# Fitting an antibody to ferredoxin:thioredoxin reductase

This site on ferredoxin:thioredoxin reductase, from a Euryarchaeota archaeon, mixes hydrophobic side chains, charged groups and exposed loop backbone. A binder has to cover the greasy parts without leaving polar groups unpaired. All structures and binding effects here are computed, not measured in a laboratory.

Target: MTAAISDEEIEKHTNTLRNFAKSTGYTLNPDDAFLRIIVIGLLENKKRFGYASCPCRIADGQLEKDKDIICPCVYRDPDLVEYGRCLCGLYVNEDYISGKKGREPIPDRRKTHKMSR

Starting antibody Fv: VH: EVQLQESGPGLVKPGGSLSLSCAASGFTFSNYLMSWVRQTPERGLEWVAYILPNGITSYAPSTVKGRFTVSRDNAKNTLYLQMNSLTSEDTAVYYCAASQFGYGGAFDYWGQGTLVTVSS VL: DIQMTQSPASLSASVGDRVTITCRASENVKKYLAWYQQKPGKSPKLLVYNANKLQEGVPSRFSGSGSGTDFSLTISSLQPEDFATYYCQHDFKTPFTFGSGTKLEIK

Predicted complex (target, then binder):
Amino acid sequence: MTAAISDEEIEKHTNTLRNFAKSTGYTLNPDDAFLRIIVIGLLENKKRFGYASCPCRIADGQLEKDKDIICPCVYRDPDLVEYGRCLCGLYVNEDYISGKKGREPIPDRRKTHKMSR
Amino acid sequence: EVQLQESGPGLVKPGGSLSLSCAASGFTFSNYLMSWVRQTPERGLEWVAYILPNGITSYAPSTVKGRFTVSRDNAKNTLYLQMNSLTSEDTAVYYCAASQFGYGGAFDYWGQGTLVTVSS
Amino acid sequence: DIQMTQSPASLSASVGDRVTITCRASENVKKYLAWYQQKPGKSPKLLVYNANKLQEGVPSRFSGSGSGTDFSLTISSLQPEDFATYYCQHDFKTPFTFGSGTKLEIK
């Protein structure tokens, strides 16, 4: 399952994410070791499913069912506002960085979103 | 608070198999990266594997690759390690460990450890 | 794999002493270095993460420093409960690896 994802591939994707975040006004988690873990999870999901689904959510493995959790997921902004981070911790805001938020469990909006359709 | 409790000690012959479990409480298990770390007097502390909340894993190099499988059940707050084809080199104290969300593989919480002995 | 070299392997000191132990990584691990304390028969306890961040509940006499390949842990005034074995560990990339430990003994 854990294929040989090279350091070069990890670094390239991390830089892609940093550039995307910067150009869209978002901030990535400042911990490079944590980012590396999340990026490996994204790349592994991309190899498994063909798209980079959230590594901290259980994917259905079908693109049509997983569109809401493709990174950046549709839950990112409400979770950033309310909890200071997205569920996987890839995206963070100033409340997270300052330590005001981010230690609380984040309820899984995916279940609520799907149930409330 | 936070508690991690590994299953009881095990004695197994070379070539045998053993399953370890780790029961967690006092924190939201499904938000933590969970790891197994083992320790011997000769080799010291040795990270074995981690598993992300969604089941994505990573294993230490070839000494455990293909023989060990880490898994977790987030509904039961339990981490597992399946060990197969054991040798005397696998004799160690095995720790369950948790990494605080948002940080890499520094281990915030540790279980008490459980001794696995592989001996003929 | 990144090798972690600790020194010294053992150290004798008196209560009240200032001690420093070191850890060298074979490759640049940036700041992603942790320190643990372990007493006989007990599991390790995280003291410092990200080179210089003190874990909650750890006394302020402990401090970590360094980046890249060279790191140290300092105890500014040893207490009787500080006699233990200390390990460094990088968490920059897998496999995460530990130093061989520094045993701190009472003189």

Numbering runs sequentially along each chain. Binder residues are marked HC (heavy chain) or LC (light chain), and unmarked residues are the target's. Each variant is compared with the template, the best design so far.

## HC Phe101 to Ile and HC Tyr103 to His

Q: What is the predicted net effect on binding?

A: A large loss, so the template stays. In CDR-H3, HC Phe101 rests against Phe34 and Cys88, while HC Tyr103 grazes Asp31, Phe34 and Arg103. The variant has no reliable pose, and either edit could be responsible.

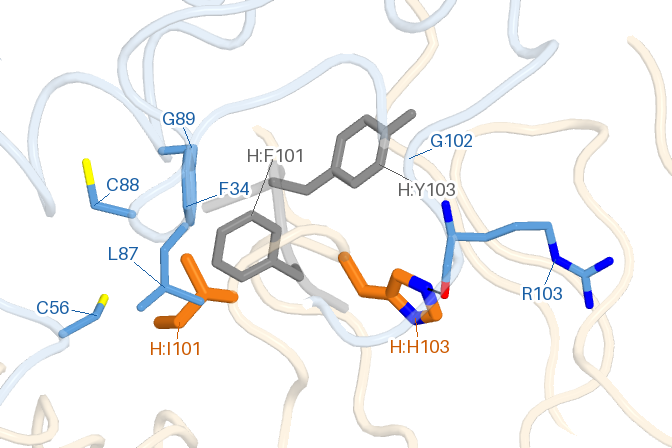
HC Phe101 to Ile and HC Tyr103 to His near Phe34, Cys88 and Arg103, with old side chains gray, new ones orange and target residues blue. Here and below, any dashes link polar atoms that lie close in one sampled model; the text counts only contacts that most of the models share.

## HC Asn54 to Met

Q: Is association predicted to be disrupted?

A: Yes, severely, and the edit is dropped. HC Asn54 in CDR-H2 hydrogen-bonds to the Pro55 backbone and touches Cys56. Methionine is longer and cannot donate that bond, which may explain why no convincing pose emerges.

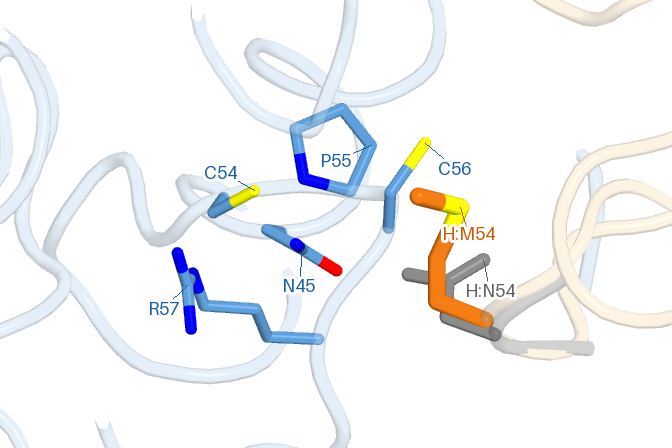
HC Asn54 to Met, overlaid on the template's pose near Pro55 and Cys56.

## HC Gly104 to Leu and LC Tyr32 to Glu

Q: Where does this variant stand in predicted binding?

A: Far behind the template, which stays. LC Tyr32 in CDR-L1 covers Asp31, Asp32 and Ala33 and bonds to the Asp32 backbone. No dependable pose is found. Glutamate might repel those aspartates, or leucine might crowd the surface that HC Gly104 skims.

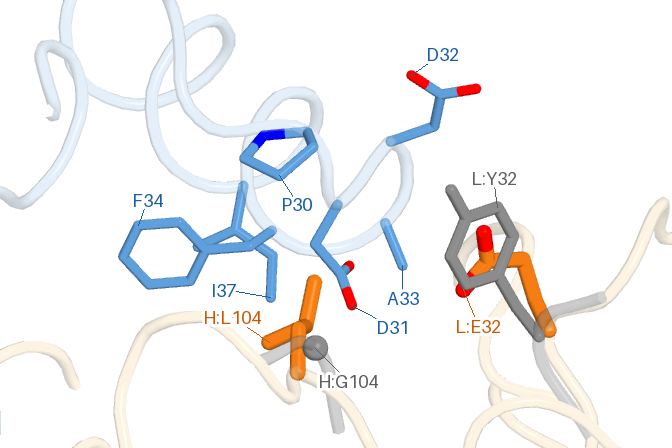
LC Tyr32 to Glu and HC Gly104 to Leu, overlaid on the template's pose near Asp31, Asp32 and Phe34.

## HC Gln100 to Glu and HC Phe101 to His

Q: What net change in binding is predicted?

A: A large loss, and neither edit is kept. HC Gln100 only brushes Arg103. Glutamate could in principle pair with it, but the variant finds no reliable pose. Polar histidine may suit Phe34 and Cys88 poorly, though its effect is not isolated.

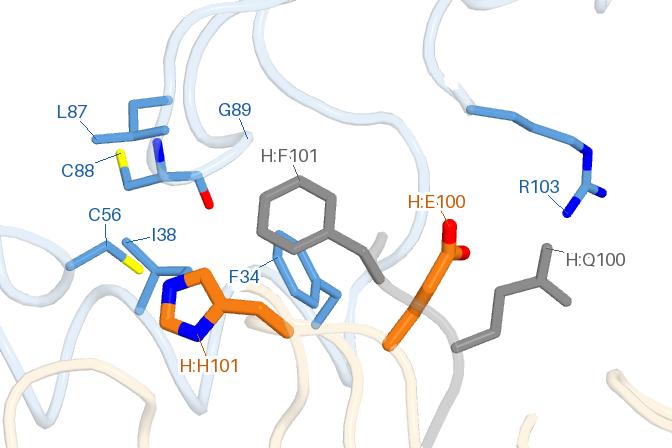
HC Phe101 to His and HC Gln100 to Glu, overlaid on the template's pose near Phe34, Cys88 and Arg103.

## HC Ser30 to Asn and HC Asn31 to Gln

Q: Do these edits disrupt modelled association?

A: No, they promote it greatly, and this becomes the template. In CDR-H1, HC Asn31 only grazes the target, whereas the longer HC Gln31 lies against Leu87 and Pro105 and bonds to the Ile106 backbone. HC Asn30 gains just a light touch on Cys56. Elsewhere, new hydrogen bonds reach Asn29, Asn45 and the Arg103 backbone. Glutamine's reach plausibly helps, but the edits share the credit.

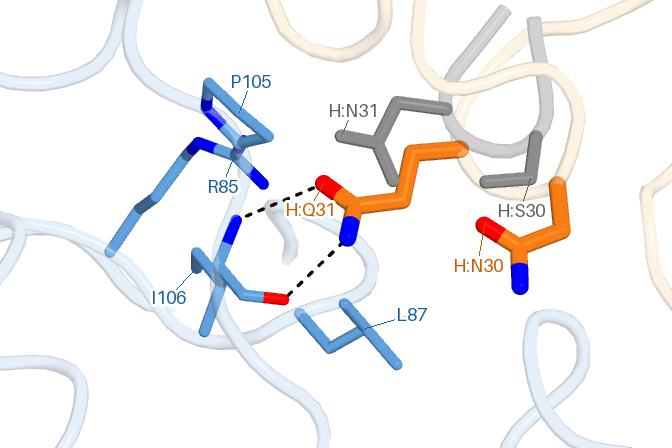
HC Asn31 to Gln and HC Ser30 to Asn, with Leu87, Pro105 and Ile106.

## HC Phe101 to Trp and LC Phe96 to Gly

Q: How does predicted binding compare with the template's?

A: It falls far behind, and the template stays. HC Phe101 sits among Phe34, Cys56 and Cys88, while LC Phe96 in CDR-L3 brushes Ile37. With no trustworthy pose, an oversized tryptophan and a cavity left by glycine are both possible causes.

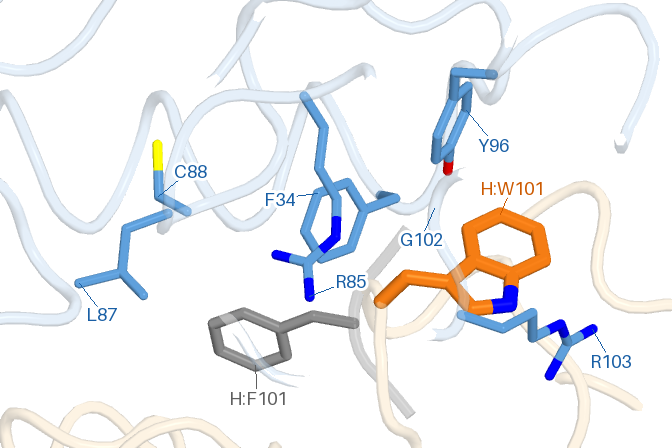
HC Phe101 to Trp near Phe34, Leu87 and Cys88.

## HC Gln31 to Glu and LC Lys30 to Ser

Q: What is the computed net effect on binding?

A: A large loss, so both are discarded. Glutamate lacks the amide hydrogens with which HC Gln31 can bond to the Ile106 backbone. Serine cannot keep the salt bridge from LC Lys30 to Asp32. No reliable pose remains to show which matters more.

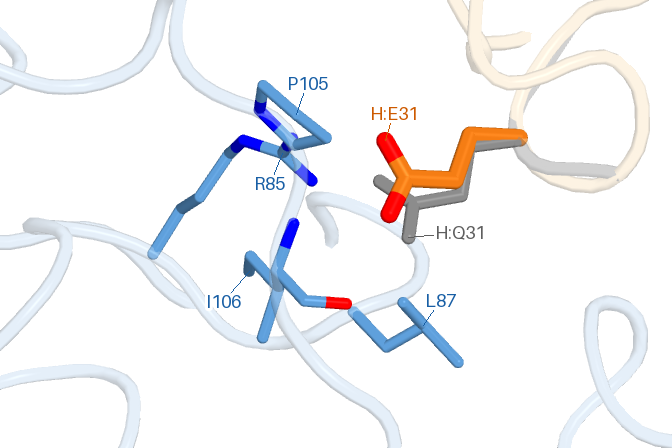
HC Gln31 to Glu, overlaid on the template's pose near Leu87, Pro105 and Ile106.

## HC Ile56 to Val

Q: Is association expected to be disrupted?

A: No, it is essentially unaffected, and the template stays. Valine lies against the helix at Gly41 and Glu44 as isoleucine does, so the extra carbon seems dispensable. Nearby, HC Asn54 loses a bond to the Pro55 backbone without evident cost.

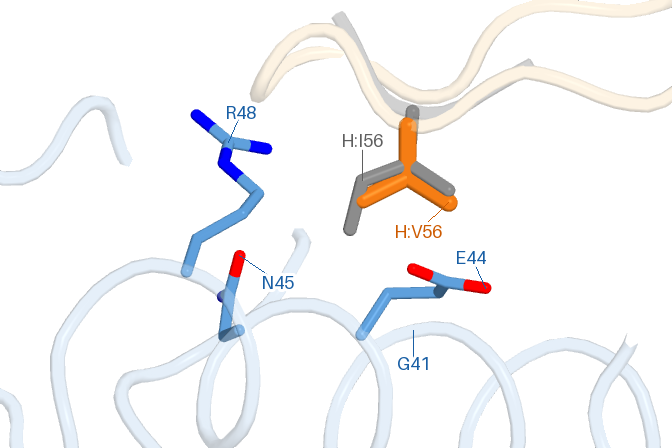
HC Ile56 to Val beside Gly41 and Glu44.

## HC Ile56 to Trp

Q: Where does this variant stand in modelled binding?

A: Behind the template, which stays. Tryptophan contacts Glu44, Asn45 and Arg48 and hydrogen-bonds to Asn45, but leaves Gly41. A compact side chain apparently fits the helix better, even with fewer contacts.

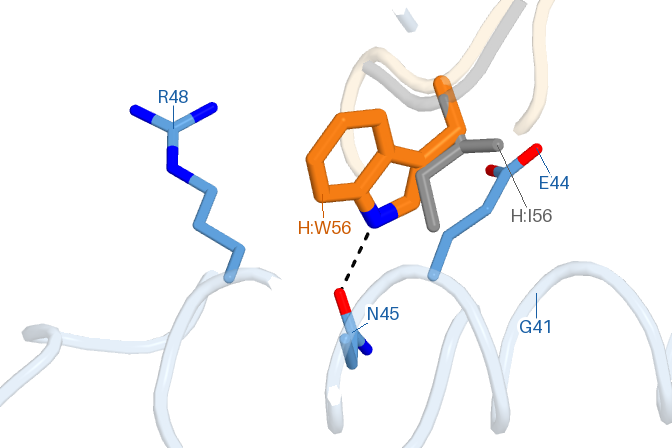
HC Ile56 to Trp with Gly41, Glu44, Asn45 and Arg48.

## HC Asn54 to Ser

Q: What net effect on binding is predicted?

A: A gain, giving a new template. Serine gives up the bond to Asn45, but keeps both hydrogen bonds to the Pro55 backbone and adds contact with Cys56. HC Tyr50 now meets Ile37 and HC Ile56 meets Pro55, although HC Gly102 loses its bond to Asn29. The shorter polar side chain may let CDR-H2 settle closer.

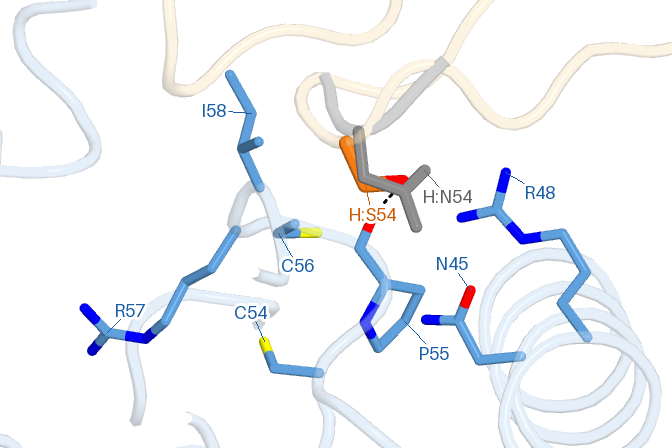
HC Asn54 to Ser near Asn45, Pro55 and Cys56.

## HC Leu52 to Ile and HC Tyr103 to Asn

Q: Is predicted association disrupted?

A: Yes, severely, so neither is kept. HC Leu52 rests on Ile37, and HC Tyr103 lightly touches Asp31, Phe34, Tyr96 and Arg103. No credible pose is found. Isoleucine's earlier branch point or the missing aromatic ring could each spoil the fit.

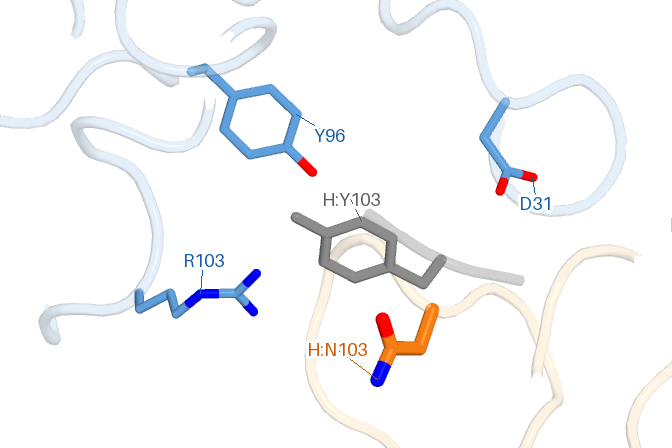
HC Tyr103 to Asn, overlaid on the template's pose near Asp31, Tyr96 and Arg103.

## HC Ser54 to Ala and HC Gly104 to Ser

Q: Where does predicted binding stand now?

A: Behind the template, which stays. Alanine keeps the backbone-to-backbone bond with Pro55 and touches Arg57, but loses the side-chain bond. HC Ser104 grazes only Asp31, where glycine also skims Ala33, Phe34 and Ile37. LC Asn50 loses its bond to Asp31. The missing hydroxyl is a plausible cause, though not an isolated one.

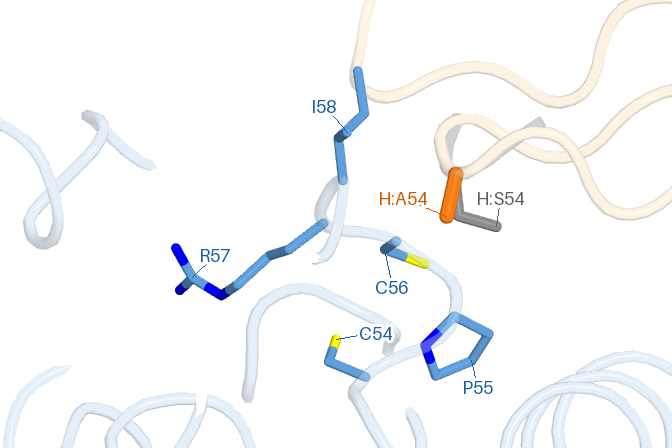
HC Ser54 to Ala beside Pro55, Cys56 and Arg57.

## HC Phe101 to Leu and HC Gly105 to Leu

Q: What is the modelled net effect on binding?

A: A gain, and both enter the template. HC Leu101 keeps Phe34 and Cys56 but lets go of Cys88. HC Leu105 covers Ala33, Phe34 and Ile37, where glycine only brushes Ile37. HC Tyr103 also bonds to Arg85, and HC Gly102 regains Asn29. Burying more hydrophobic helix surface probably helps, though neither edit is tested alone.

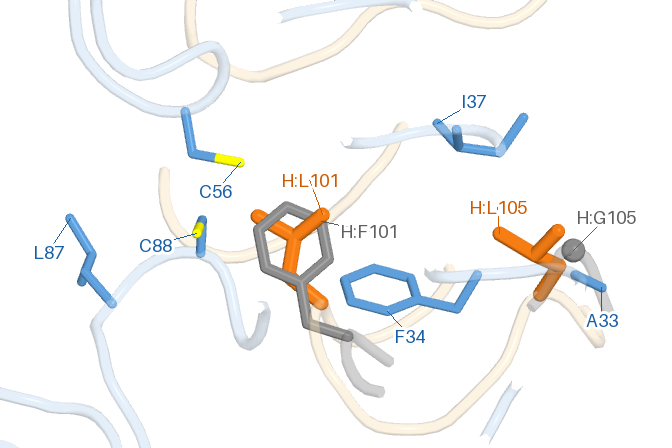
HC Phe101 to Leu and HC Gly105 to Leu with Ala33, Phe34, Ile37 and Cys56.

## HC Leu101 to Phe and LC Asn50 to Thr

Q: Does this pair disrupt computed association?

A: Yes, greatly, and it is dropped. Phenylalanine regains Cys88, while threonine in CDR-L2 loses a faint contact with Asp31. HC Tyr103 trades Arg85 for the Lys101 and Arg103 backbone, and HC Gly102 loses Asn29. The ring may displace CDR-H3 now that HC Leu105 is present, but threonine could also contribute.

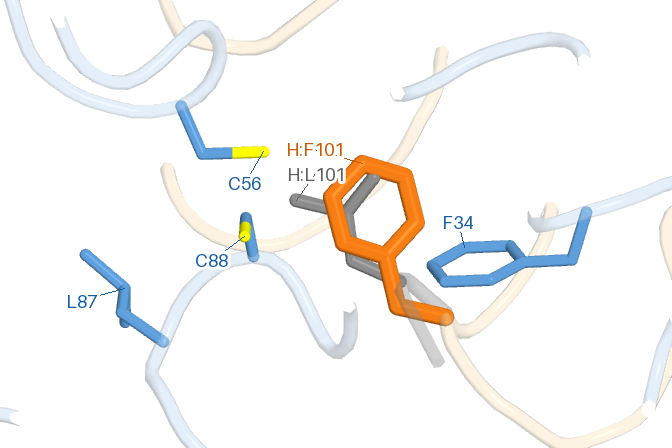
HC Leu101 to Phe among Phe34, Cys56 and Cys88.

## HC Leu52 to Lys

Q: How does this variant compare in predicted binding?

A: It is far behind the template, which stays. Leucine gives Ile37 a nonpolar partner, and with lysine no reliable pose is found. Burying a charge against that hydrophobic side chain is probably costly.

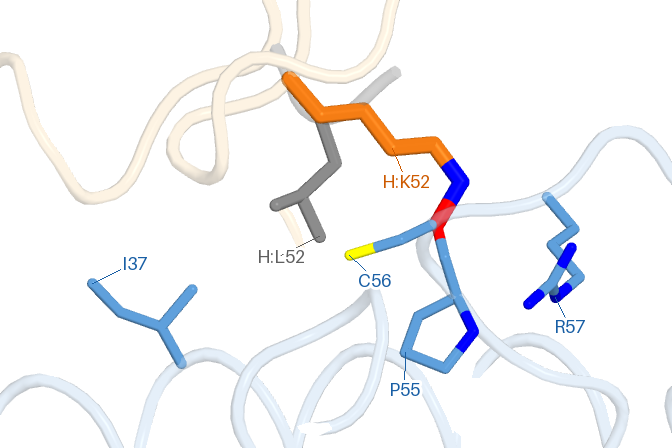
HC Leu52 to Lys, overlaid on the template's pose near Ile37 and Pro55.

## LC Lys30 to His

Q: What net change in binding is expected?

A: Essentially none, so the template stays. Histidine loses the salt bridge to Asp32 and makes no lasting contact. The bridge therefore seems dispensable, which points tentatively to HC Glu31 as the problem in the earlier pair with LC Ser30.

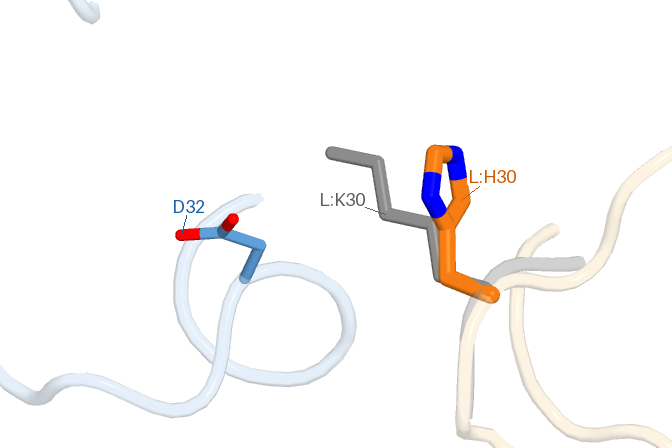
LC Lys30 to His near Asp32.

## What this target wants

The best design carries HC Ser30 to Asn, Asn31 to Gln, Asn54 to Ser, Phe101 to Leu and Gly105 to Leu, all on the heavy chain. Its modelled interface is confident, and its predicted binding is far better than the starting design's.

Final design: VH: EVQLQESGPGLVKPGGSLSLSCAASGFTFNQYLMSWVRQTPERGLEWVAYILPSGITSYAPSTVKGRFTVSRDNAKNTLYLQMNSLTSEDTAVYYCAASQLGYGLAFDYWGQGTLVTVSS VL: DIQMTQSPASLSASVGDRVTITCRASENVKKYLAWYQQKPGKSPKLLVYNANKLQEGVPSRFSGSGSGTDFSLTISSLQPEDFATYYCQHDFKTPFTFGSGTKLEIK

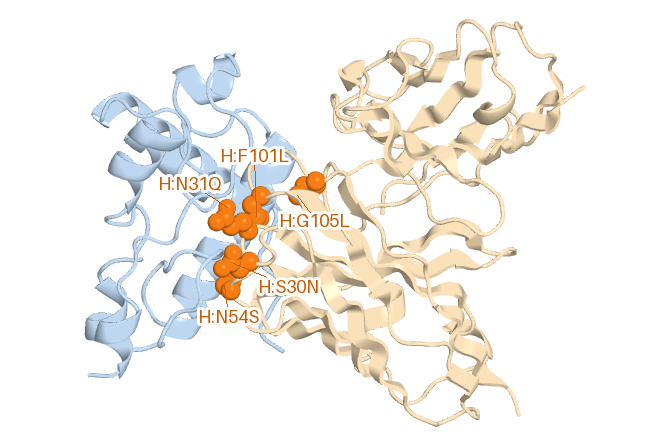
The final complex, with the target pale blue, the binder pale orange and side chains that differ from the start as orange spheres.

The predictions favor leucines at HC 52, 101 and 105, covering Ala33, Phe34, Ile37 and Cys56 between them. They favor neutral hydrogen-bond partners for exposed backbone: glutamine at HC 31 for Ile106, and a small serine at HC 54 for Pro55. HC 56 suits a compact isoleucine or valine against Gly41. HC Tyr103, HC Gly104 and LC Tyr32 are best retained, although they are only ever changed alongside other edits. The salt bridge from LC 30 appears optional.

Single edits argue against lysine at HC 52, methionine at HC 54 and tryptophan at HC 56. Paired edits warn, less firmly, against glutamate at HC 31 or LC 32, and against isoleucine, histidine or tryptophan at HC 101.